User: The target is the ATP synthase F1 complex delta/epsilon subunit N-terminal domain-containing protein from the Microgenomates group.

Target sequence: MNMTDELLTVEISSPDKQIWHGTAESVSSENSAGVFDILPFHANFITIIEDKPIKIKTLDKTEEFKFANSILYVSLNKVLIYTL

Starting binder: SIKEEKKYLIKKLIKKRKEFSKKYGLPEEFLLIDNNDFGGSKIEDGQVIPDKDIEFSEEAIKDFKEIIKVLEELIALN

Co-folded model of the target and the binder:
Amino acid sequence: MNMTDELLTVEISSPDKQIWHGTAESVSSENSAGVFDILPFHANFITIIEDKPIKIKTLDKTEEFKFANSILYVSLNKVLIYTL
Amino acid sequence: SIKEEKKYLIKKLIKKRKEFSKKYGLPEEFLLIDNNDFGGSKIEDGQVIPDKDIEFSEEAIKDFKEIIKVLEELIALN
Repeated sequence: MNMTDELLTVEISSPDKQIWHGTAESVSSENSAGVFDILPFHANFITIIEDKPIKIKTLDKTEEFKFANSILYVSLNKVLIYTL
Repeated sequence: SIKEEKKYLIKKLIKKRKEFSKKYGLPEEFLLIDNNDFGGSKIEDGQVIPDKDIEFSEEAIKDFKEIIKVLEELIALN
């Protein structure tokens, strides 16, 4: 059994460019329903994140981004974030 | 251009996702997609989990699939 997907793969993109790409232990943010964490092996979901921090915890440090409007999608240990 | 198409799709996704929650009276930001089962979600102790008390009608499933199609188009451009 191969457990190589114990980390999340995270990609943040705008129409112009890839803003960030890497692996992470977790991704955290907030929407109107509350604060949440995304860990590896998370169930699939899609949400909108508006004017809330998106925190990406890597093995070394925490990266933080904030966008007026973004779509966050989780599937198969992959977190895709699309912003304007 | 590809840039303009991406911008259009992102705006379309945001609009459709907001309209979905309003139409069905659901938490605005949460949808759960799991192995071809479409359902709602909730936050419990900081975790996004399935909400078994939310059942999607056939109409809601159709609308949710349209959102996923737009997302797939966006993913394909990136």

Reply: Every structure and binding effect discussed here is a computed prediction, not a measurement.

User: What does V to Y at position 48, in the binder's third strand, do?

Reply: Predicted binding is about the same, so the starting design remains the baseline. V48 rests against the target's F36, H42 and F45. Tyrosine keeps the phenylalanine contacts and hydrogen-bonds to the target's N31, but leaves H42. Some packing elsewhere also goes, which may offset the new bond.

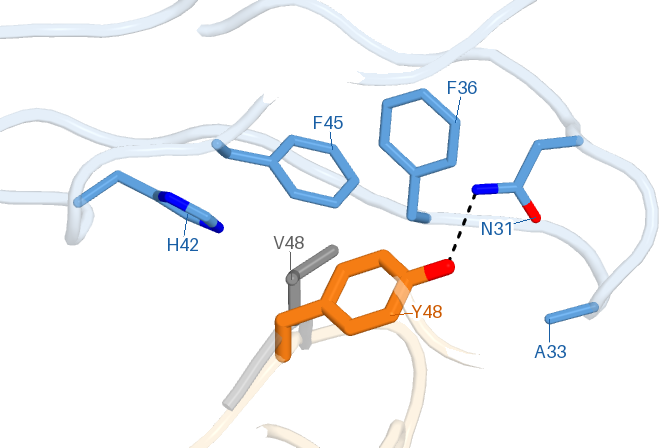
V to Y at position 48 near target N31, F36, H42 and F45, with the old side chain gray, the new one orange and target residues blue. Only one of the repeated predictions is pictured each time, with dashes for its possible hydrogen bonds; the text goes by what most predictions agree on, which may be fewer bonds.

User: And F to H at position 30, in the first strand?

Reply: This candidate comes out level with the baseline, and F30 stays. Phenylalanine lies against the target's N31, A33, F36 and F45, whereas the more polar histidine only grazes F45 and I46. The contacts don't explain why that loss costs so little.

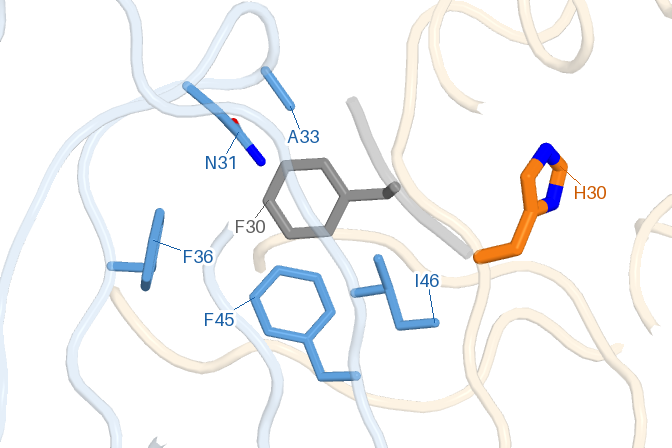
F to H at position 30, with target N31, A33, F36 and F45.

User: What about L to W at position 32, along the same strand?

Reply: The prediction hardly moves, so the mutation is not kept. Leucine touches the target's A43. The larger tryptophan spreads over N44, F45, I46 and Y73, with backbone hydrogen bonding to N44. Covering more surface evidently isn't enough here.

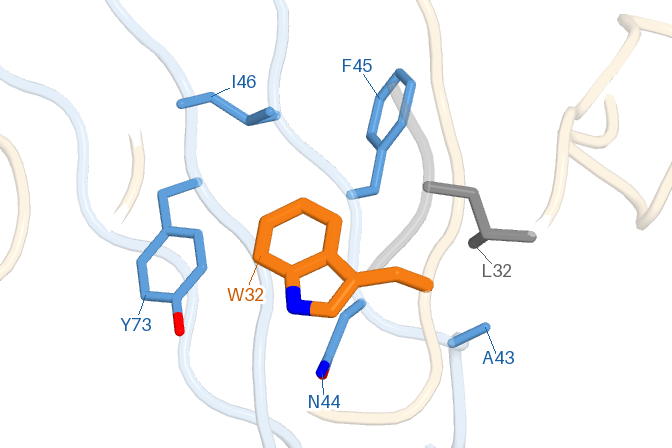
L to W at position 32, with target A43, N44, F45 and Y73.

User: Suppose E to T at position 29, in the first strand, comes with N to T at position 78, the binder's C-terminus.

Reply: The pair comes out neither ahead nor behind, and the baseline stands. E29 touches the target's S32 and sits near the like-charged E50. Threonine removes that charge but only brushes A33 and F45. T78 keeps asparagine's contact with the target's Y82 and adds a hydrogen bond, while the binder's I75 loses touch with that ring.

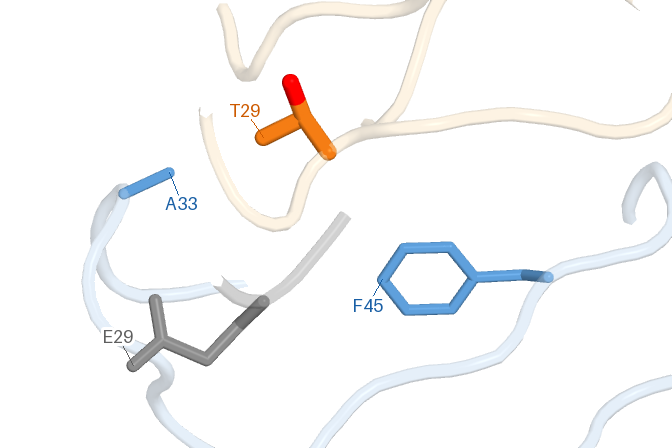
E to T at position 29 near target A33 and F45, with the old binder overlaid on the new pose.

User: How does R to M at position 17, in the first helix, fare?

Reply: It is predicted to bind more tightly and becomes the baseline. Arginine touches only the target's I48, while methionine lies along I46, T47 and I48. A flexible, uncharged side chain probably suits this largely hydrophobic stretch better. The binder's nearby loop also engages: P27 meets the target's A33, and the backbone of E28 hydrogen-bonds to T47 and I48.

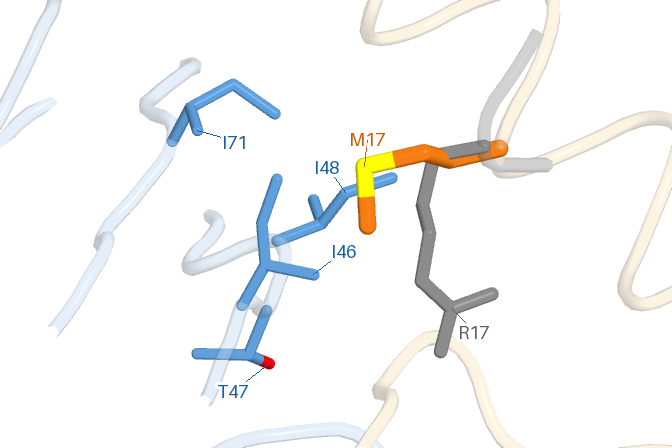
R to M at position 17, with target I46, T47 and I48.

User: With M17 in place, what about K to E at position 3, early in that helix?

Reply: Predicted binding is essentially unchanged, and K3 stays. Both side chains rest on the target's P15 and D16, but lysine forms a salt bridge with D16, where glutamate brings a like charge. Since the reversal is tolerated, the bridge probably contributes little.

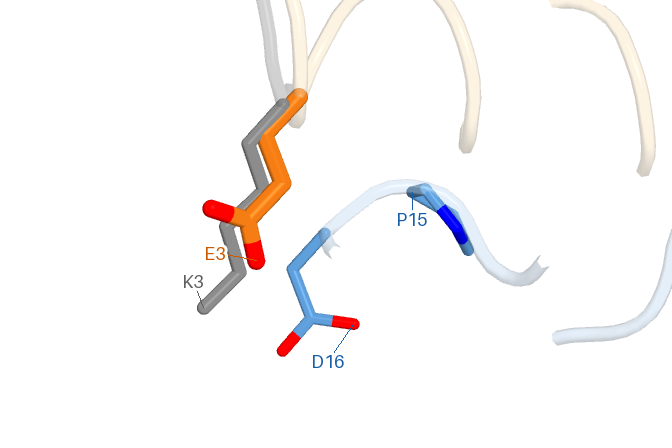
K to E at position 3, with target P15 and D16.

User: What happens with E to W at position 29 plus G to E at position 46, in the loop before the third strand?

Reply: They tie with the baseline in the prediction and are dropped. In the baseline, E29 hydrogen-bonds to the target's N31 and touches F45 and T47. Tryptophan trades that bond for wider packing that includes S32 and A33. E46 preserves glycine's backbone bond to the target's D37 and reaches V35, but puts a negative charge beside D37. Gains and losses may cancel.

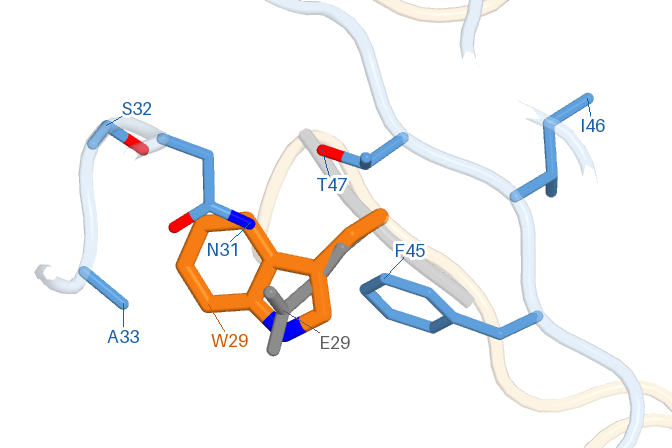
E to W at position 29, with target N31, S32, A33, F45 and T47.

User: And L to I at position 31 with L to Q at position 32, both in the first strand?

Reply: No real difference is predicted, so both leucines remain. Isoleucine contacts the target's A43 in place of F45. Glutamine gives up leucine's contact with the target's Y73 but retains the backbone bond to N44, which needs no particular side chain.

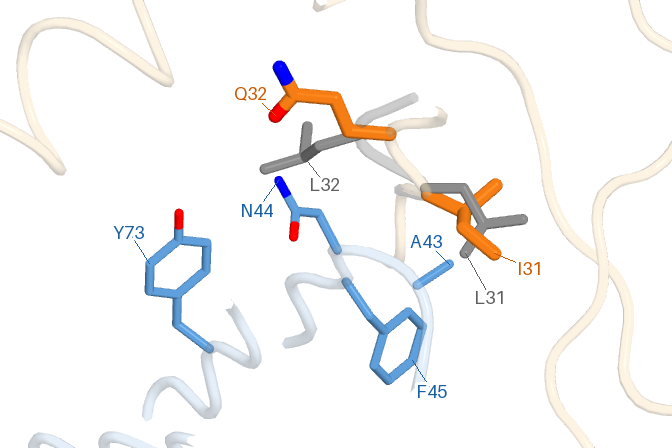
L to I at position 31 and L to Q at position 32, with target A43, N44, F45 and Y73.

User: What about E to F at position 28, in the loop before that strand, with F to V at position 30?

Reply: The candidate comes out even, leaving the baseline as it is. F28 still touches the target's I48 and removes a like charge near E50, but lacks glutamate's backbone bonds to S32, T47 and I48. In the baseline, F30 pairs backbone to backbone with the target's I46, which valine scarcely reaches. Relief of repulsion might balance the weaker pairing.

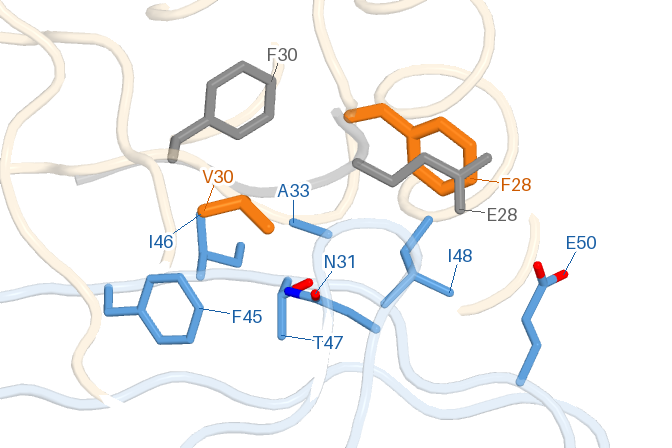
E to F at position 28 and F to V at position 30, with target F45, I46, T47, I48 and E50.

User: How about E to R at position 28 with I to P at position 43, in the second strand?

Reply: Predicted binding stays roughly where it is, and neither is adopted. Arginine forms no salt bridge with the target's E50, loses glutamate's backbone bonds and only skims S32. I43 covers the target's A33 through F36, whereas proline makes no lasting contact. These losses leave the even outcome unexplained.

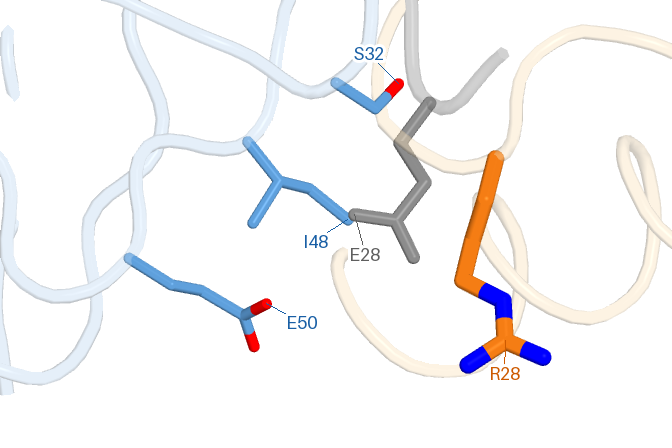
E to R at position 28, with target S32, I48 and E50.

User: In the first helix, what do K to Q at position 7 and K to R at position 18 do?

Reply: They leave the prediction about level, so the lysines stay. Glutamine rests on the target's P15 as lysine does. Arginine preserves the packing on the target's I48 and the salt bridge to E50, adding a hydrogen bond to N69. Both largely repeat what the lysines already do.

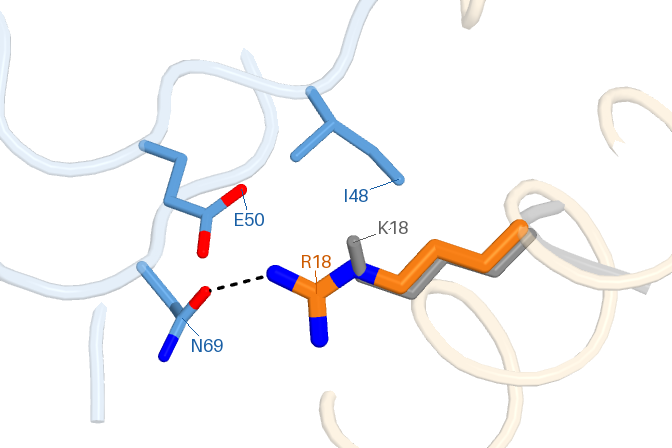
K to R at position 18, with target I48, E50 and N69.

User: And F to Y at position 30 with V to I at position 48?

Reply: This pair is predicted to bind about as well as the baseline and is not retained. Tyrosine keeps the backbone bond to the target's I46 but no longer packs against it. Isoleucine meets the target's F36, H42 and F45 just as valine does, so its extra carbon finds no new partner.

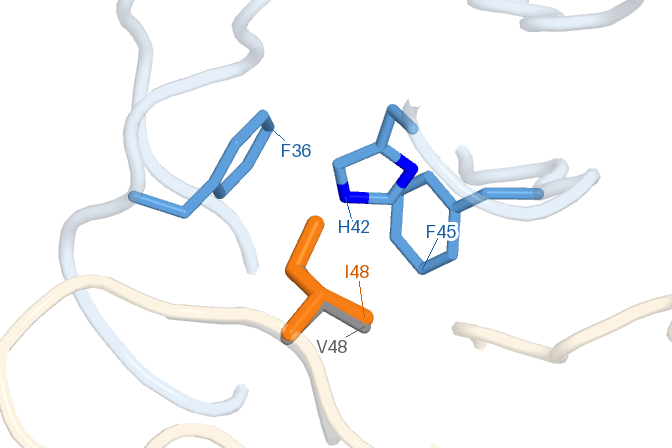
V to I at position 48, with target F36, H42 and F45.

User: What does E to V at position 28 do alone?

Reply: It makes no appreciable difference to predicted binding, so E28 remains. Valine holds on to the target's I48 and removes the charge near E50, but the backbone bonds to S32, T47 and I48 disappear. The binder's E29 picks up a hydrogen bond to S32, perhaps compensating in part.

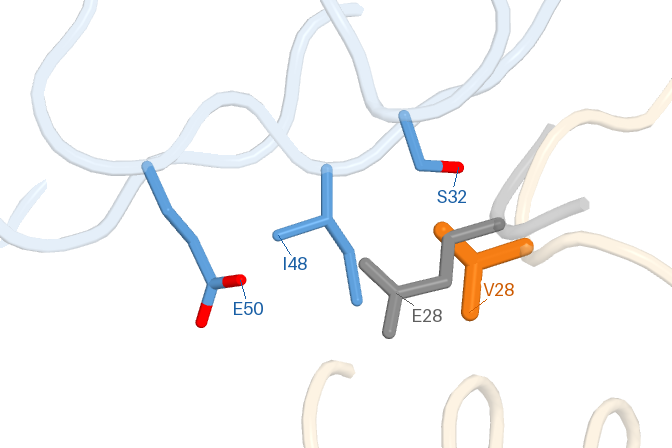
E to V at position 28, with target S32, I48 and E50.

User: What about K to S at position 7 with L to P at position 31?

Reply: The prediction puts this candidate alongside the baseline, which stands. Serine still touches the target's P15. Proline contacts the target's A33 where leucine meets F45, and the binder's E28 loses its backbone bonds to T47 and I48. Proline has no backbone NH and usually suits strands poorly, yet no net penalty appears.

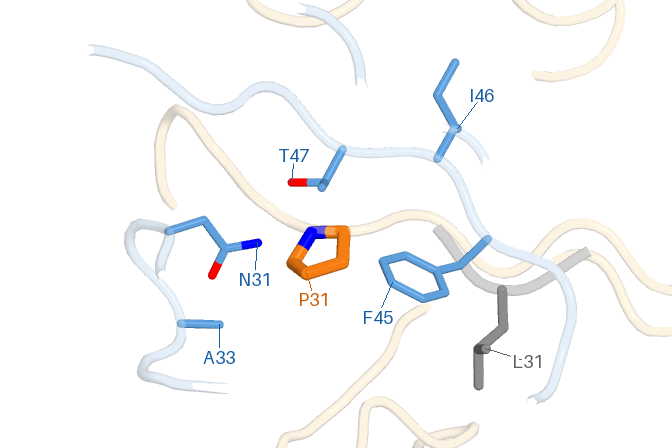
L to P at position 31 near target A33, F45 and I46, with the old binder overlaid on the new pose.

User: And K to T at position 3 with N to S at position 78, at opposite ends of the binder?

Reply: Together they come out ahead in the prediction and form the new baseline. Threonine stays against the target's P15 and D16 without the salt bridge, and serine has only a glancing contact with Y82, where asparagine packs. The contacts offer no clear reason for the gain, and neither mutation can be credited separately.

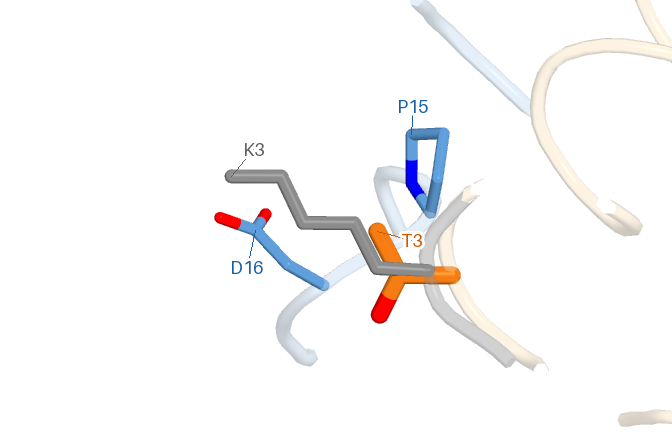
K to T at position 3, with target P15 and D16.

User: From there, what about M to V at position 17 with E to Y at position 28?

Reply: This candidate is predicted to bind more weakly, so M17 and E28 stay. The short, branched valine touches the target's I48 but cannot match methionine's reach to I46 and T47. Tyrosine preserves glutamate's backbone bonds and contact with I48. Since other replacements at 28 are tolerated, losing methionine is the likelier cause, though this pair doesn't isolate it.

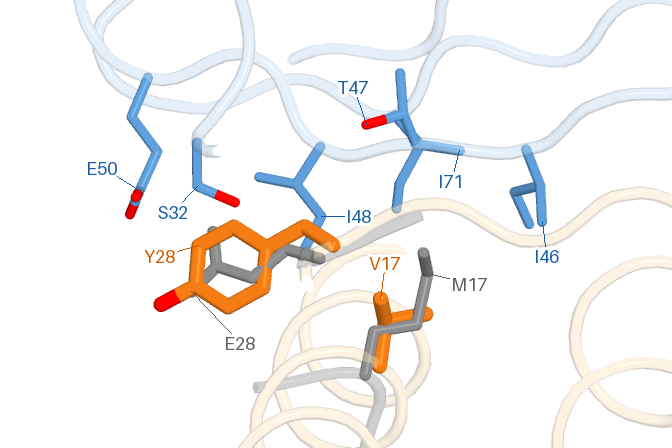
M to V at position 17 and E to Y at position 28, with target S32, I46, T47 and I48.

User: How does T to Y at position 3 compare?

Reply: It comes out on a par with the baseline, and T3 is kept. The ring sits against the target's P15 and D16, as threonine does, so the added bulk gains no new partner.

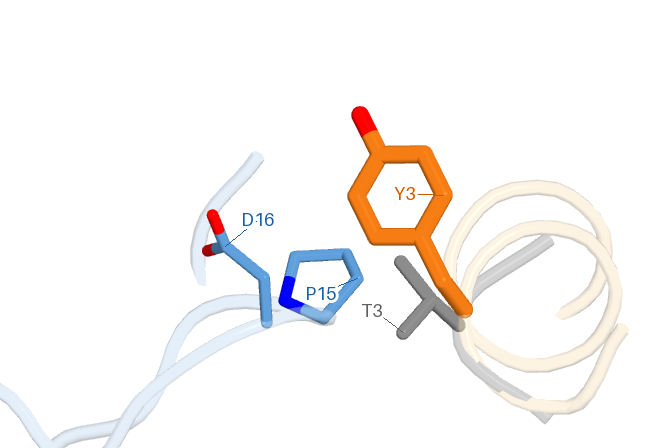
T to Y at position 3, with target P15 and D16.

User: What about L to Y at position 32?

Reply: Tighter binding is predicted, and Y32 joins the baseline. Tyrosine keeps leucine's packing and backbone bond with the target's N44 but loses contact with I46. The neighboring binder residue I33 gains a backbone hydrogen bond to N44, so the strand's end may sit better. That is tentative, because tryptophan also bonds to N44 on an earlier baseline without a gain.

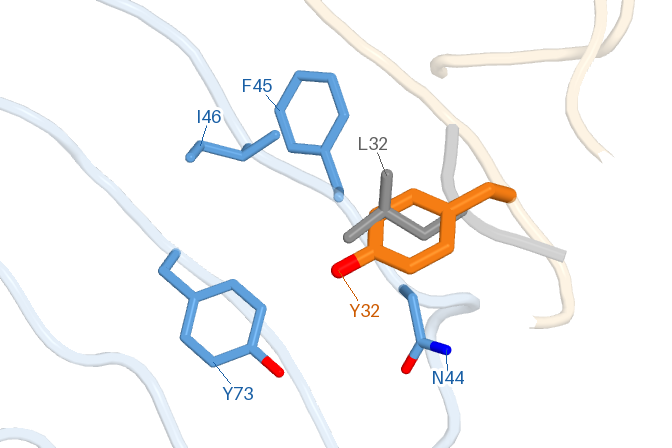
L to Y at position 32, with target N44, F45, I46 and Y73.

User: And I to V at position 75, in the second helix?

Reply: The two are about equal in the prediction, so I75 stays. Both touch the target's Y73, suggesting that the smaller hydrophobic side chain is sufficient.

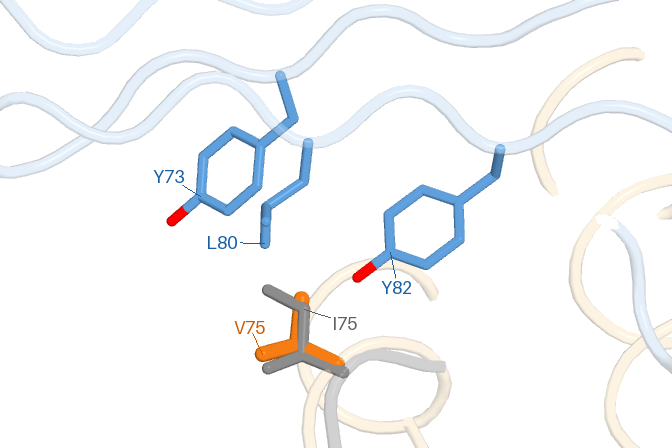
I to V at position 75, with target Y73, L80 and Y82.

User: Which design is best overall, and what does this target want from a binder?

Reply: The best carries K to T at position 3, R to M at position 17, L to Y at position 32 and N to S at position 78. It is predicted to bind far more tightly than the starting design, with a confidently modelled interface.

Final sequence: SITEEKKYLIKKLIKKMKEFSKKYGLPEEFLYIDNNDFGGSKIEDGQVIPDKDIEFSEEAIKDFKEIIKVLEELIALS

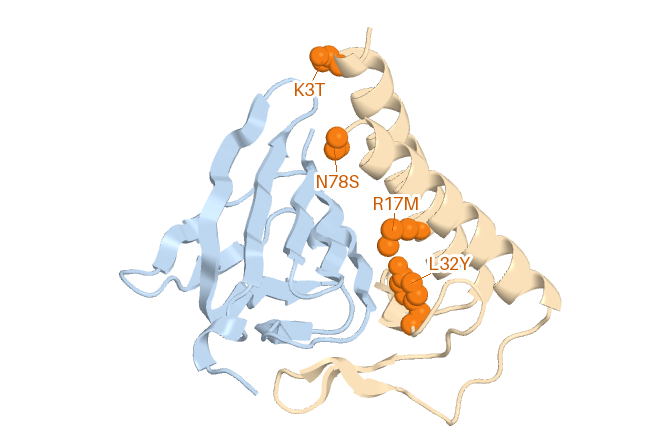
The final complex, with the target pale blue, the binder pale orange and side chains that differ from the start as orange spheres.

The predictions favor a long, flexible hydrophobic side chain at binder position 17, lying across the target's I46, T47 and I48. Beside it, binder residues 28 to 33 pair through their backbone with the target's N44 to I48. That stretch tolerates many side chains, but tyrosine is favored at 32. Threonine at 3 and serine at 78 are favored as a pair.

Hydrophobic packing supplies much of the remaining modelled interface. The binder's I10 meets the target's P15, Y82 and L84, while L13 and I14 meet I71. Binder I43 and V48 cover the target's F36, and L71, L74 and I75 lie against Y73 or Y82. Binder K18 pairs with the target's E50, where arginine also serves. Several of these positions are never varied, so their importance is inferred from contacts alone.

The predictions argue against arginine at 17 and, less certainly, a short branched residue there. They give no reason to protect the salt bridge to the target's D16, or to add bulk or hydrogen bonds merely to make more contacts.